Researcher: The target is primosomal replication protein N from Gammaproteobacteria: MQNHCVLTGQVVAIEPVRITPAGVPRQRIWLEHRSRQQQAGQPRAVEARIALILVGQQRIEAAARIREGSQVQASGFIARSGHRGEAQDRLELHIEQLDHLD

The starting minibinder is: MFEKLKELFKSINKKNLAKIFDYAYEFNFGEISTEEFIEKLKEVGLPPEDQKEVVELQRKMAKEFDYDKIKRELEKLRKELGV

Predicted starting complex, target first:
């Protein structure tokens, strides 16, 4: 089954590193995407905000120079948030690769 | 630690074993709490001492290894047990 997403945008928030109940470090970073896309032959301004999830010390350290305002390319897989019991499912991007563009 | 985890999982039927691996990934990834993980281990028939030991082994692995290593070893174990 395929699940690979690539998105560019600006980091608008960086949450502190937290330790999962199993003892694994995890960090959530917020990305805001803005672009113009074609929808049914018409241009459309698109804005999206999505959480980027970094799991493991090595991945978190590799992203350490990213700050609020950084332009990034994020890639990985999409999954719903498992920590909310709400009817609304929030999608998160679980990071395989996070590149600083600027 | 991985050998002990293999020993604990080896006695579990394959249907329940597949569920345990799914719960183990969720626990390590931070998707479920310790209490939720223990309840899932109880549901698949692990006795209380084994439930406790699985939790402690997962935490020891996280203390000694990066998540990418833990993930690889769990995938290897899953394959070895035919799940």

Modeller: All structures and outcomes here are computed predictions, plausible but unconfirmed by measurement.

Researcher: Would you keep or drop a candidate changing binder isoleucine 32 to threonine?

Modeller: Drop it; predicted binding suffers. Ile32, in a loop, only grazes target Pro21 and His83, yet with the smaller, polar threonine the binder has no reliable placement. Such light contacts don't explain the loss.

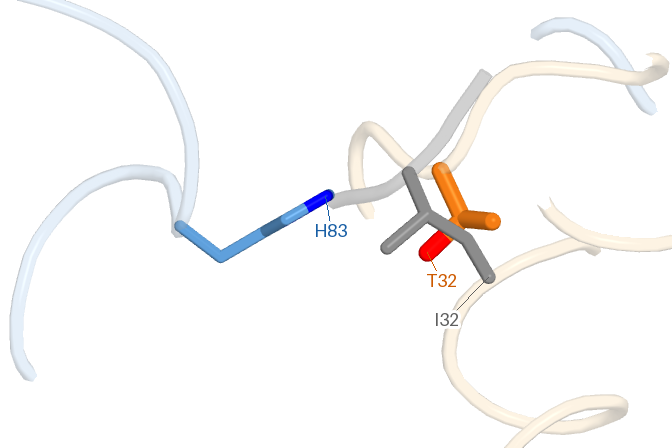
Isoleucine 32 to threonine near target His83, with the old side chain gray, the new orange and the target blue. These views use one predicted model apiece and draw its polar contacts as dashes; only those that persist from model to model count as bonds in the text.

Researcher: How do glutamate 31 to aspartate and lysine 71 to glutamine affect affinity?

Modeller: Predicted affinity decreases. Loop residue Glu31 rests against target His83, while Lys71 in helix 5 makes no lasting contact. The candidate's position is uncertain, and neither edit can be blamed alone.

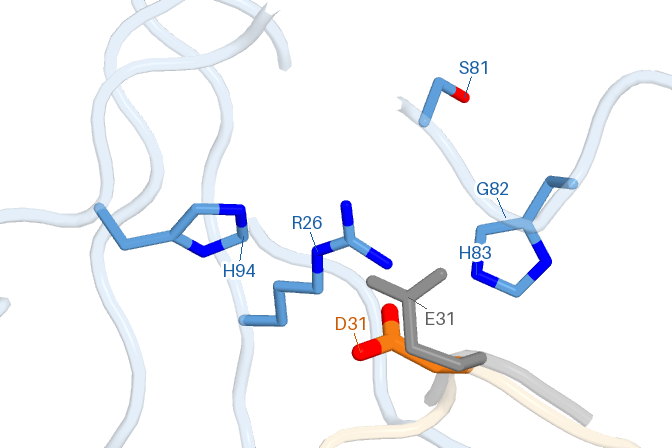
Glutamate 31 to aspartate, overlaid on the baseline pose near target Arg26, Gly82 and His83.

Researcher: Is the binder stronger or weaker with alanine 62 to proline and tyrosine 67 to glutamine?

Modeller: Much weaker, as modelled, with no convincing fit. Ala62 sits against target Gly23, and Tyr67 against target Val55. Proline may distort helix 4, and glutamine may cover the valine less well than an aromatic ring.

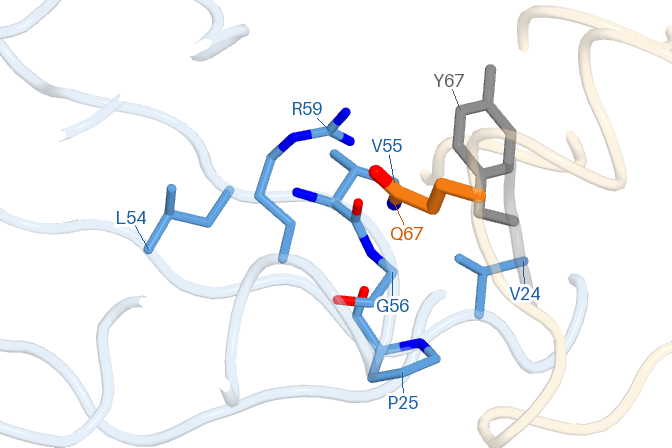
Tyrosine 67 to glutamine, overlaid on the baseline pose near target Val24 and Val55.

Researcher: What is the net effect of asparagine 28 to glutamine, phenylalanine 29 to leucine and glutamate 31 to aspartate?

Modeller: A net gain in predicted binding, making this the baseline. In helix 2, Gln28 keeps the backbone hydrogen bond to target Thr20 and shifts its packing from target Ala22 to Val24. Leu29 still meets target Val55 and adds a backbone hydrogen bond to target Arg26. Asp31 trades target His83 for Gly82 and a salt bridge with Arg26. Engaging that arginine plausibly helps, though Asp31 also appears in an earlier losing candidate, so context may matter.

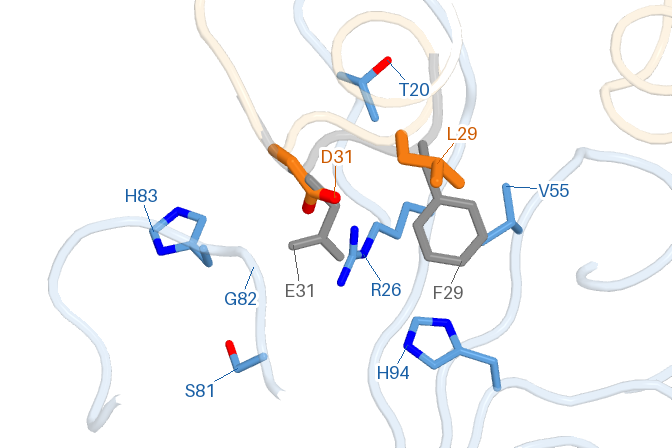
Phenylalanine 29 to leucine and glutamate 31 to aspartate, with target Arg26, Val55, Gly82 and His83.

Researcher: Would phenylalanine 27 to arginine, aspartate 31 to phenylalanine and arginine 59 to proline be a step backward?

Modeller: Yes, predicted binding worsens sharply, and no clear pose emerges. In the baseline, binder Phe27 and Arg59 both engage target Pro21 and Ala22. The edits remove the ring, the hydrogen-bonding arginine and the charge facing target Arg26; any could contribute.

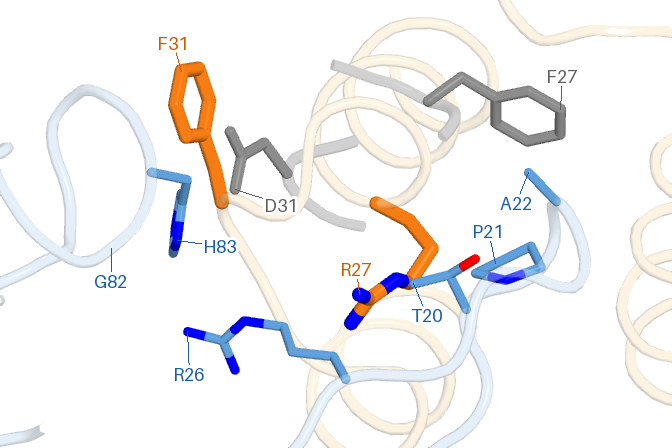
Aspartate 31 to phenylalanine and phenylalanine 27 to arginine, with target Pro21, Ala22 and Arg26.

Researcher: Would you keep leucine 29 to tyrosine with threonine 34 to phenylalanine?

Modeller: Drop it; predicted binding suffers badly. Tyr29 keeps the backbone bond to target Arg26 but leaves Val55, lying against target Arg26 and Gly82 and hydrogen bonding to Glu92 and His94. Phe34 loses threonine's faint touch on target Pro21. The binder sits differently, and the new bonds apparently don't compensate.

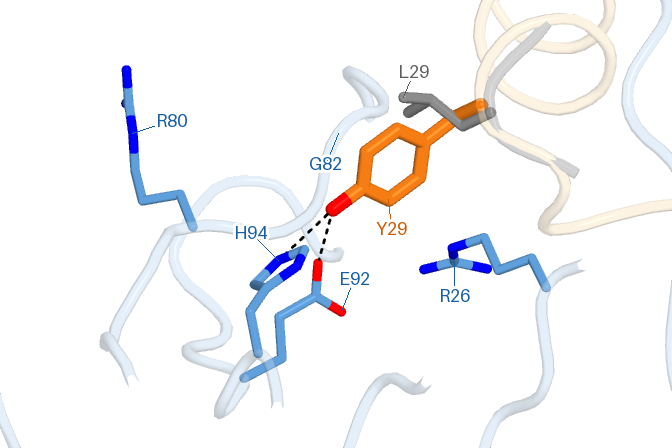
Leucine 29 to tyrosine, with the old binder overlaid on the new pose near target Arg26, Glu92 and His94.

Researcher: Evaluate glutamine 28 to leucine, glycine 30 to aspartate and alanine 62 to glutamine.

Modeller: Computed affinity decreases greatly, leaving no trustworthy arrangement. Gln28 normally engages target Thr20 and Val24, Gly30 skims target Thr20 and Pro21, and Ala62 meets target Gly23. Enlarging those two small residues may crowd this stretch.

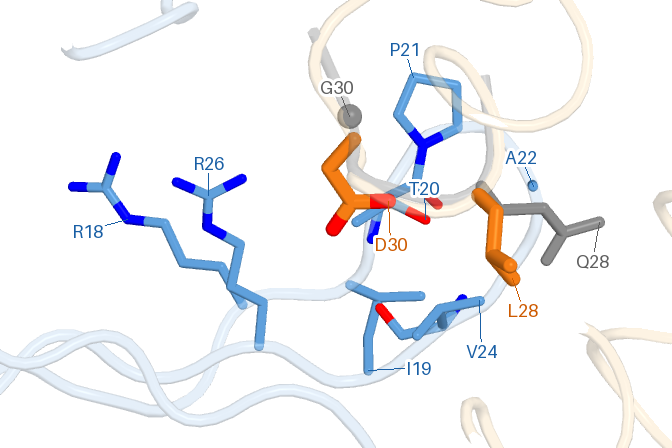
Glycine 30 to aspartate and glutamine 28 to leucine, overlaid on the baseline pose near target Thr20, Pro21 and Val24.

Researcher: Is a candidate with glutamine 28 to arginine, isoleucine 32 to methionine and alanine 62 to tyrosine stronger or weaker?

Modeller: Far weaker in the prediction, without a settled placement. The original residues all face the target between Thr20 and Val24. Tyrosine may be too bulky against target Gly23, but its effect isn't isolated.

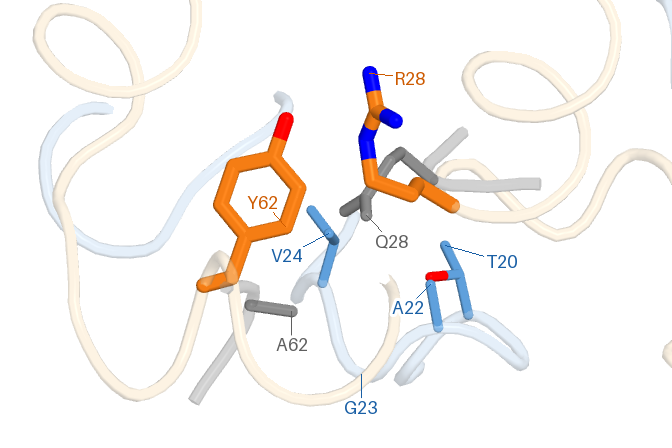
Alanine 62 to tyrosine and glutamine 28 to arginine, overlaid on the baseline pose near target Thr20, Gly23 and Val24.

Researcher: What is the net effect of threonine 34 to leucine?

Modeller: Essentially none is predicted, so the baseline stays. Either residue in helix 3 merely brushes target Pro21, so the added hydrophobic surface probably has little to cover.

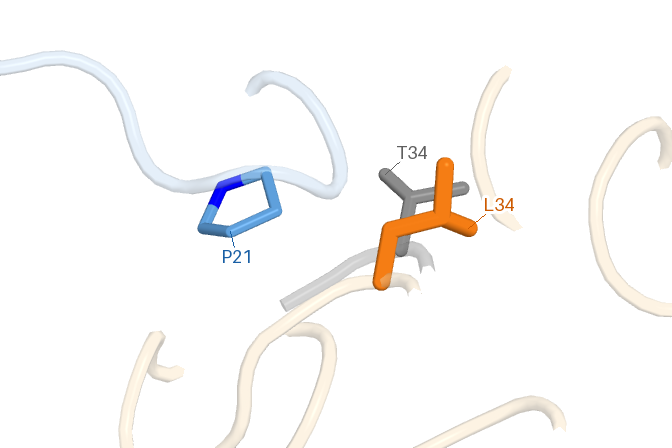
Threonine 34 to leucine beside target Pro21.

Researcher: Would phenylalanine 9 to leucine and glutamine 58 to leucine set the binder back?

Modeller: No, it is a predicted step forward, and both edits join the baseline. Position 9 in helix 1 has no stable target contact either way, and position 58 in helix 4 still only grazes target Ala22. Elsewhere, binder Gln28 gains packing against Ala22, while binder Asp66 loses it against target Gly56. The helices may settle differently, but the contacts give no clear explanation.

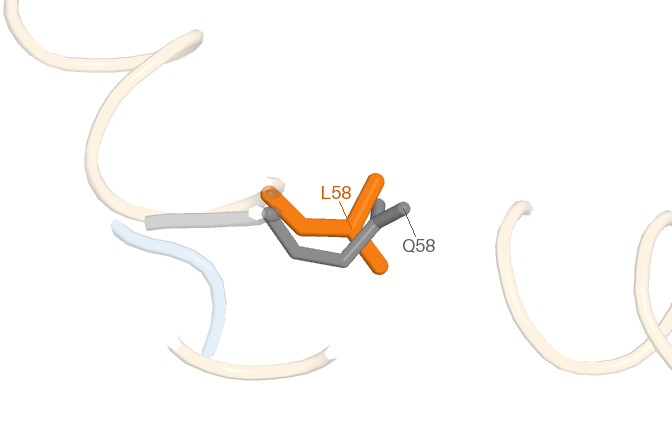
Binder glutamine 58 to leucine, with no target residue close enough to draw.

Researcher: Keep or drop glutamine 28 to leucine with glycine 30 to tryptophan?

Modeller: Drop it; modelled binding suffers greatly. Leu28 retains the backbone bond to target Thr20 and packs against Val24 instead of Ala22. Trp30 brushes more of the target than glycine without nestling in, and the bridge from Asp31 to target Arg26 disappears, a likely cost.

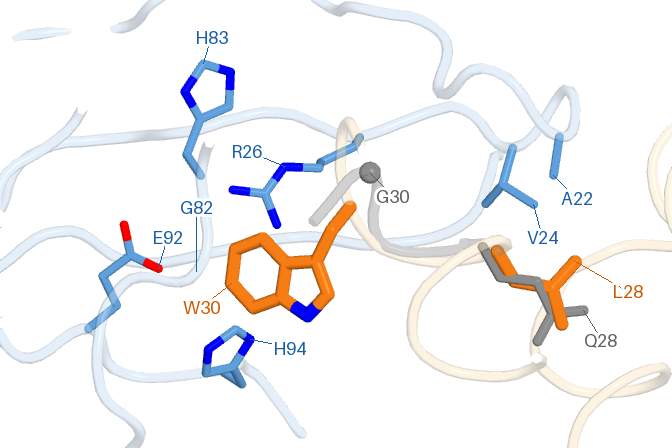
Glycine 30 to tryptophan and glutamine 28 to leucine, with target Ala22, Val24, Arg26 and His83.

Researcher: What do tyrosine 67 to leucine and aspartate 68 to glutamate do to affinity?

Modeller: Predicted affinity falls steeply, and the docking becomes uncertain. In helix 5, Tyr67 covers target Val24 and Val55, while Asp68 pairs with target Arg59. Hydrophobic character and charge survive the edits, suggesting that shape or reach matters.

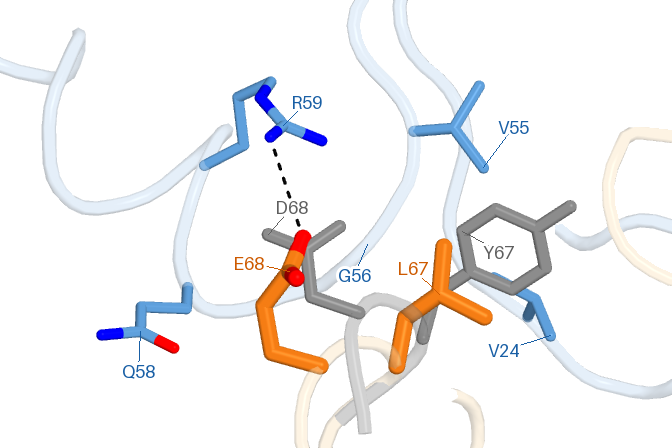
Tyrosine 67 to leucine and aspartate 68 to glutamate, with target Val24, Val55 and Arg59.

Researcher: Do isoleucine 32 to tryptophan and aspartate 66 to glutamine make a stronger or weaker binder?

Modeller: Weaker, by prediction. Trp32 still grazes target Pro21 and adds only a light touch on Arg84. Loop residue Asp66 hydrogen bonds to the backbone of target Gln57 and Gln58; Gln66 bonds only to Gln58 and no longer packs against it. A short carboxylate may suit that backbone better.

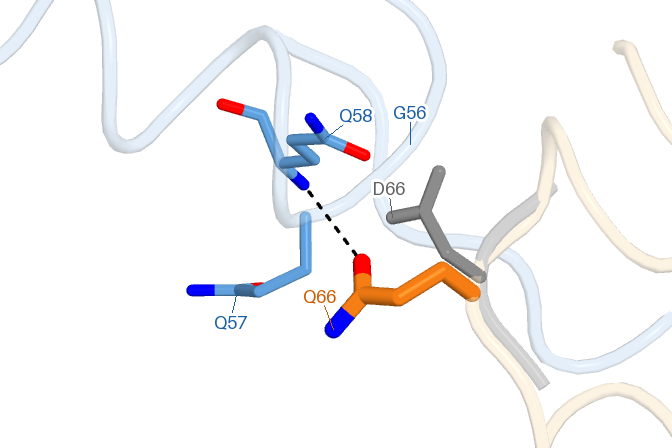
Aspartate 66 to glutamine beside target Gly56, Gln57 and Gln58.

Researcher: What is the net effect of lysine 71 to glutamine alone?

Modeller: A net gain in computed binding, and it enters the baseline. Neither residue holds a target contact, so contacts don't explain it. Its earlier loss alongside glutamate 31 to aspartate shows why a combined result cannot judge each edit.

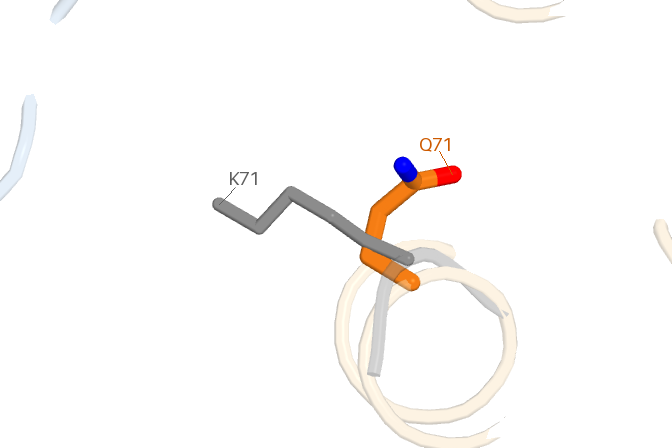
Lysine 71 to glutamine, with no target residue near enough to show.

Researcher: Would binder arginine 59 to leucine be a step backward?

Modeller: Yes, expected binding worsens greatly, with no dependable pose. From helix 4, this arginine hydrogen bonds to the backbone of target Pro21 and lies against Ala22. Leucine's side chain cannot donate that bond, which probably anchors the target loop.

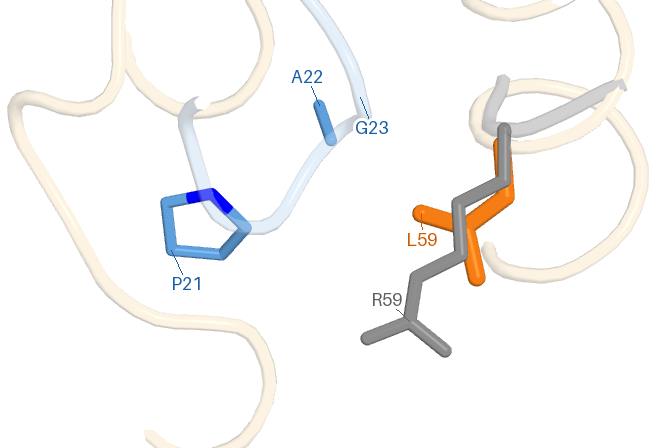
Binder arginine 59 to leucine, overlaid on the baseline pose near target Pro21, Ala22 and Gly23.

Researcher: Would you keep leucine 29 to glycine, aspartate 31 to glutamate and aspartate 68 to glutamate?

Modeller: Drop them; predicted binding suffers heavily. Gly29 preserves the backbone bond to target Arg26 but loses the packing against Val55. Both salt bridges persist, and Glu68 also leans on target Arg59. Glu31, however, leaves target Gly82 and approaches the negatively charged Glu92. Lost packing and repulsion may both contribute.

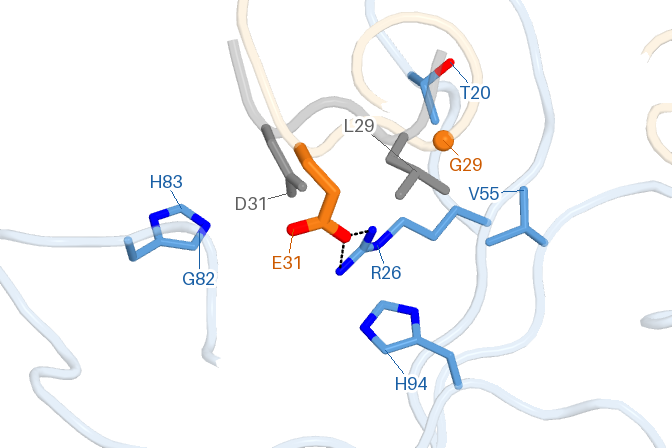
Aspartate 31 to glutamate and leucine 29 to glycine, with target Arg26, Val55 and Gly82.

Researcher: Evaluate the effect of glycine 30 to glutamate.

Modeller: Predicted affinity decreases. Glu30 packs against target Thr20 and Pro21, which glycine only skims, and forms a salt bridge with target Arg18. But Asp31 loses its bridge to target Arg26, as in the Trp30 candidate, suggesting that this pairing outweighs the new contacts.

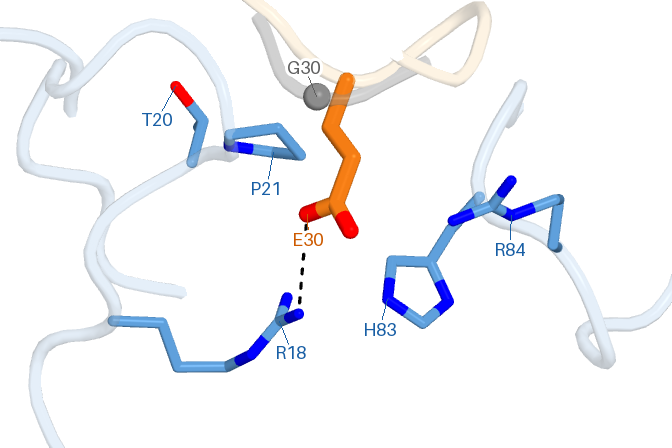
Glycine 30 to glutamate, with target Arg18, Thr20 and Pro21.

Researcher: Which design is best overall?

Modeller: The current baseline, carrying Leu9, Gln28, Leu29, Asp31, Leu58 and Gln71. It is predicted to bind far better than the start, with a confidently modelled interface: MFEKLKELLKSINKKNLAKIFDYAYEFQLGDISTEEFIEKLKEVGLPPEDQKEVVELLRKMAKEFDYDKIQRELEKLRKELGV

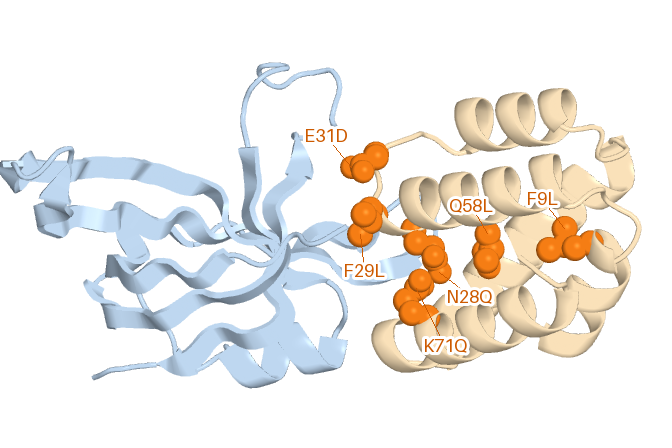
The final complex, with the target pale blue, the binder pale orange and side chains that differ from the start as orange spheres.

Researcher: What does this target want from a binder?

Modeller: The predictions favor a close fit around target Thr20 to Val24: aromatic Phe27 against Pro21 and Ala22, Gln28 with its backbone bond to Thr20, binder Arg59 bonding to Pro21's backbone, and small Ala62 against Gly23. They favor hydrophobic Leu29 and aromatic Tyr67 over target Val55. Acidic binder residues complete the interface, with Asp31 facing target Arg26, Glu36 facing target Arg84, Asp68 facing target Arg59, and Asp66 at the backbone of target Gln57 and Gln58.

Single edits argue for retaining binder Gly30, Ile32 and Arg59, and for glutamine at 71; the other preferences rest on contacts and combined edits. The predictions disfavor bulk at binder positions 30 and 62, proline in helix 4, longer replacements for the aspartates, and new contacts gained at the expense of the Arg26 salt bridge or the Val55 packing on the target.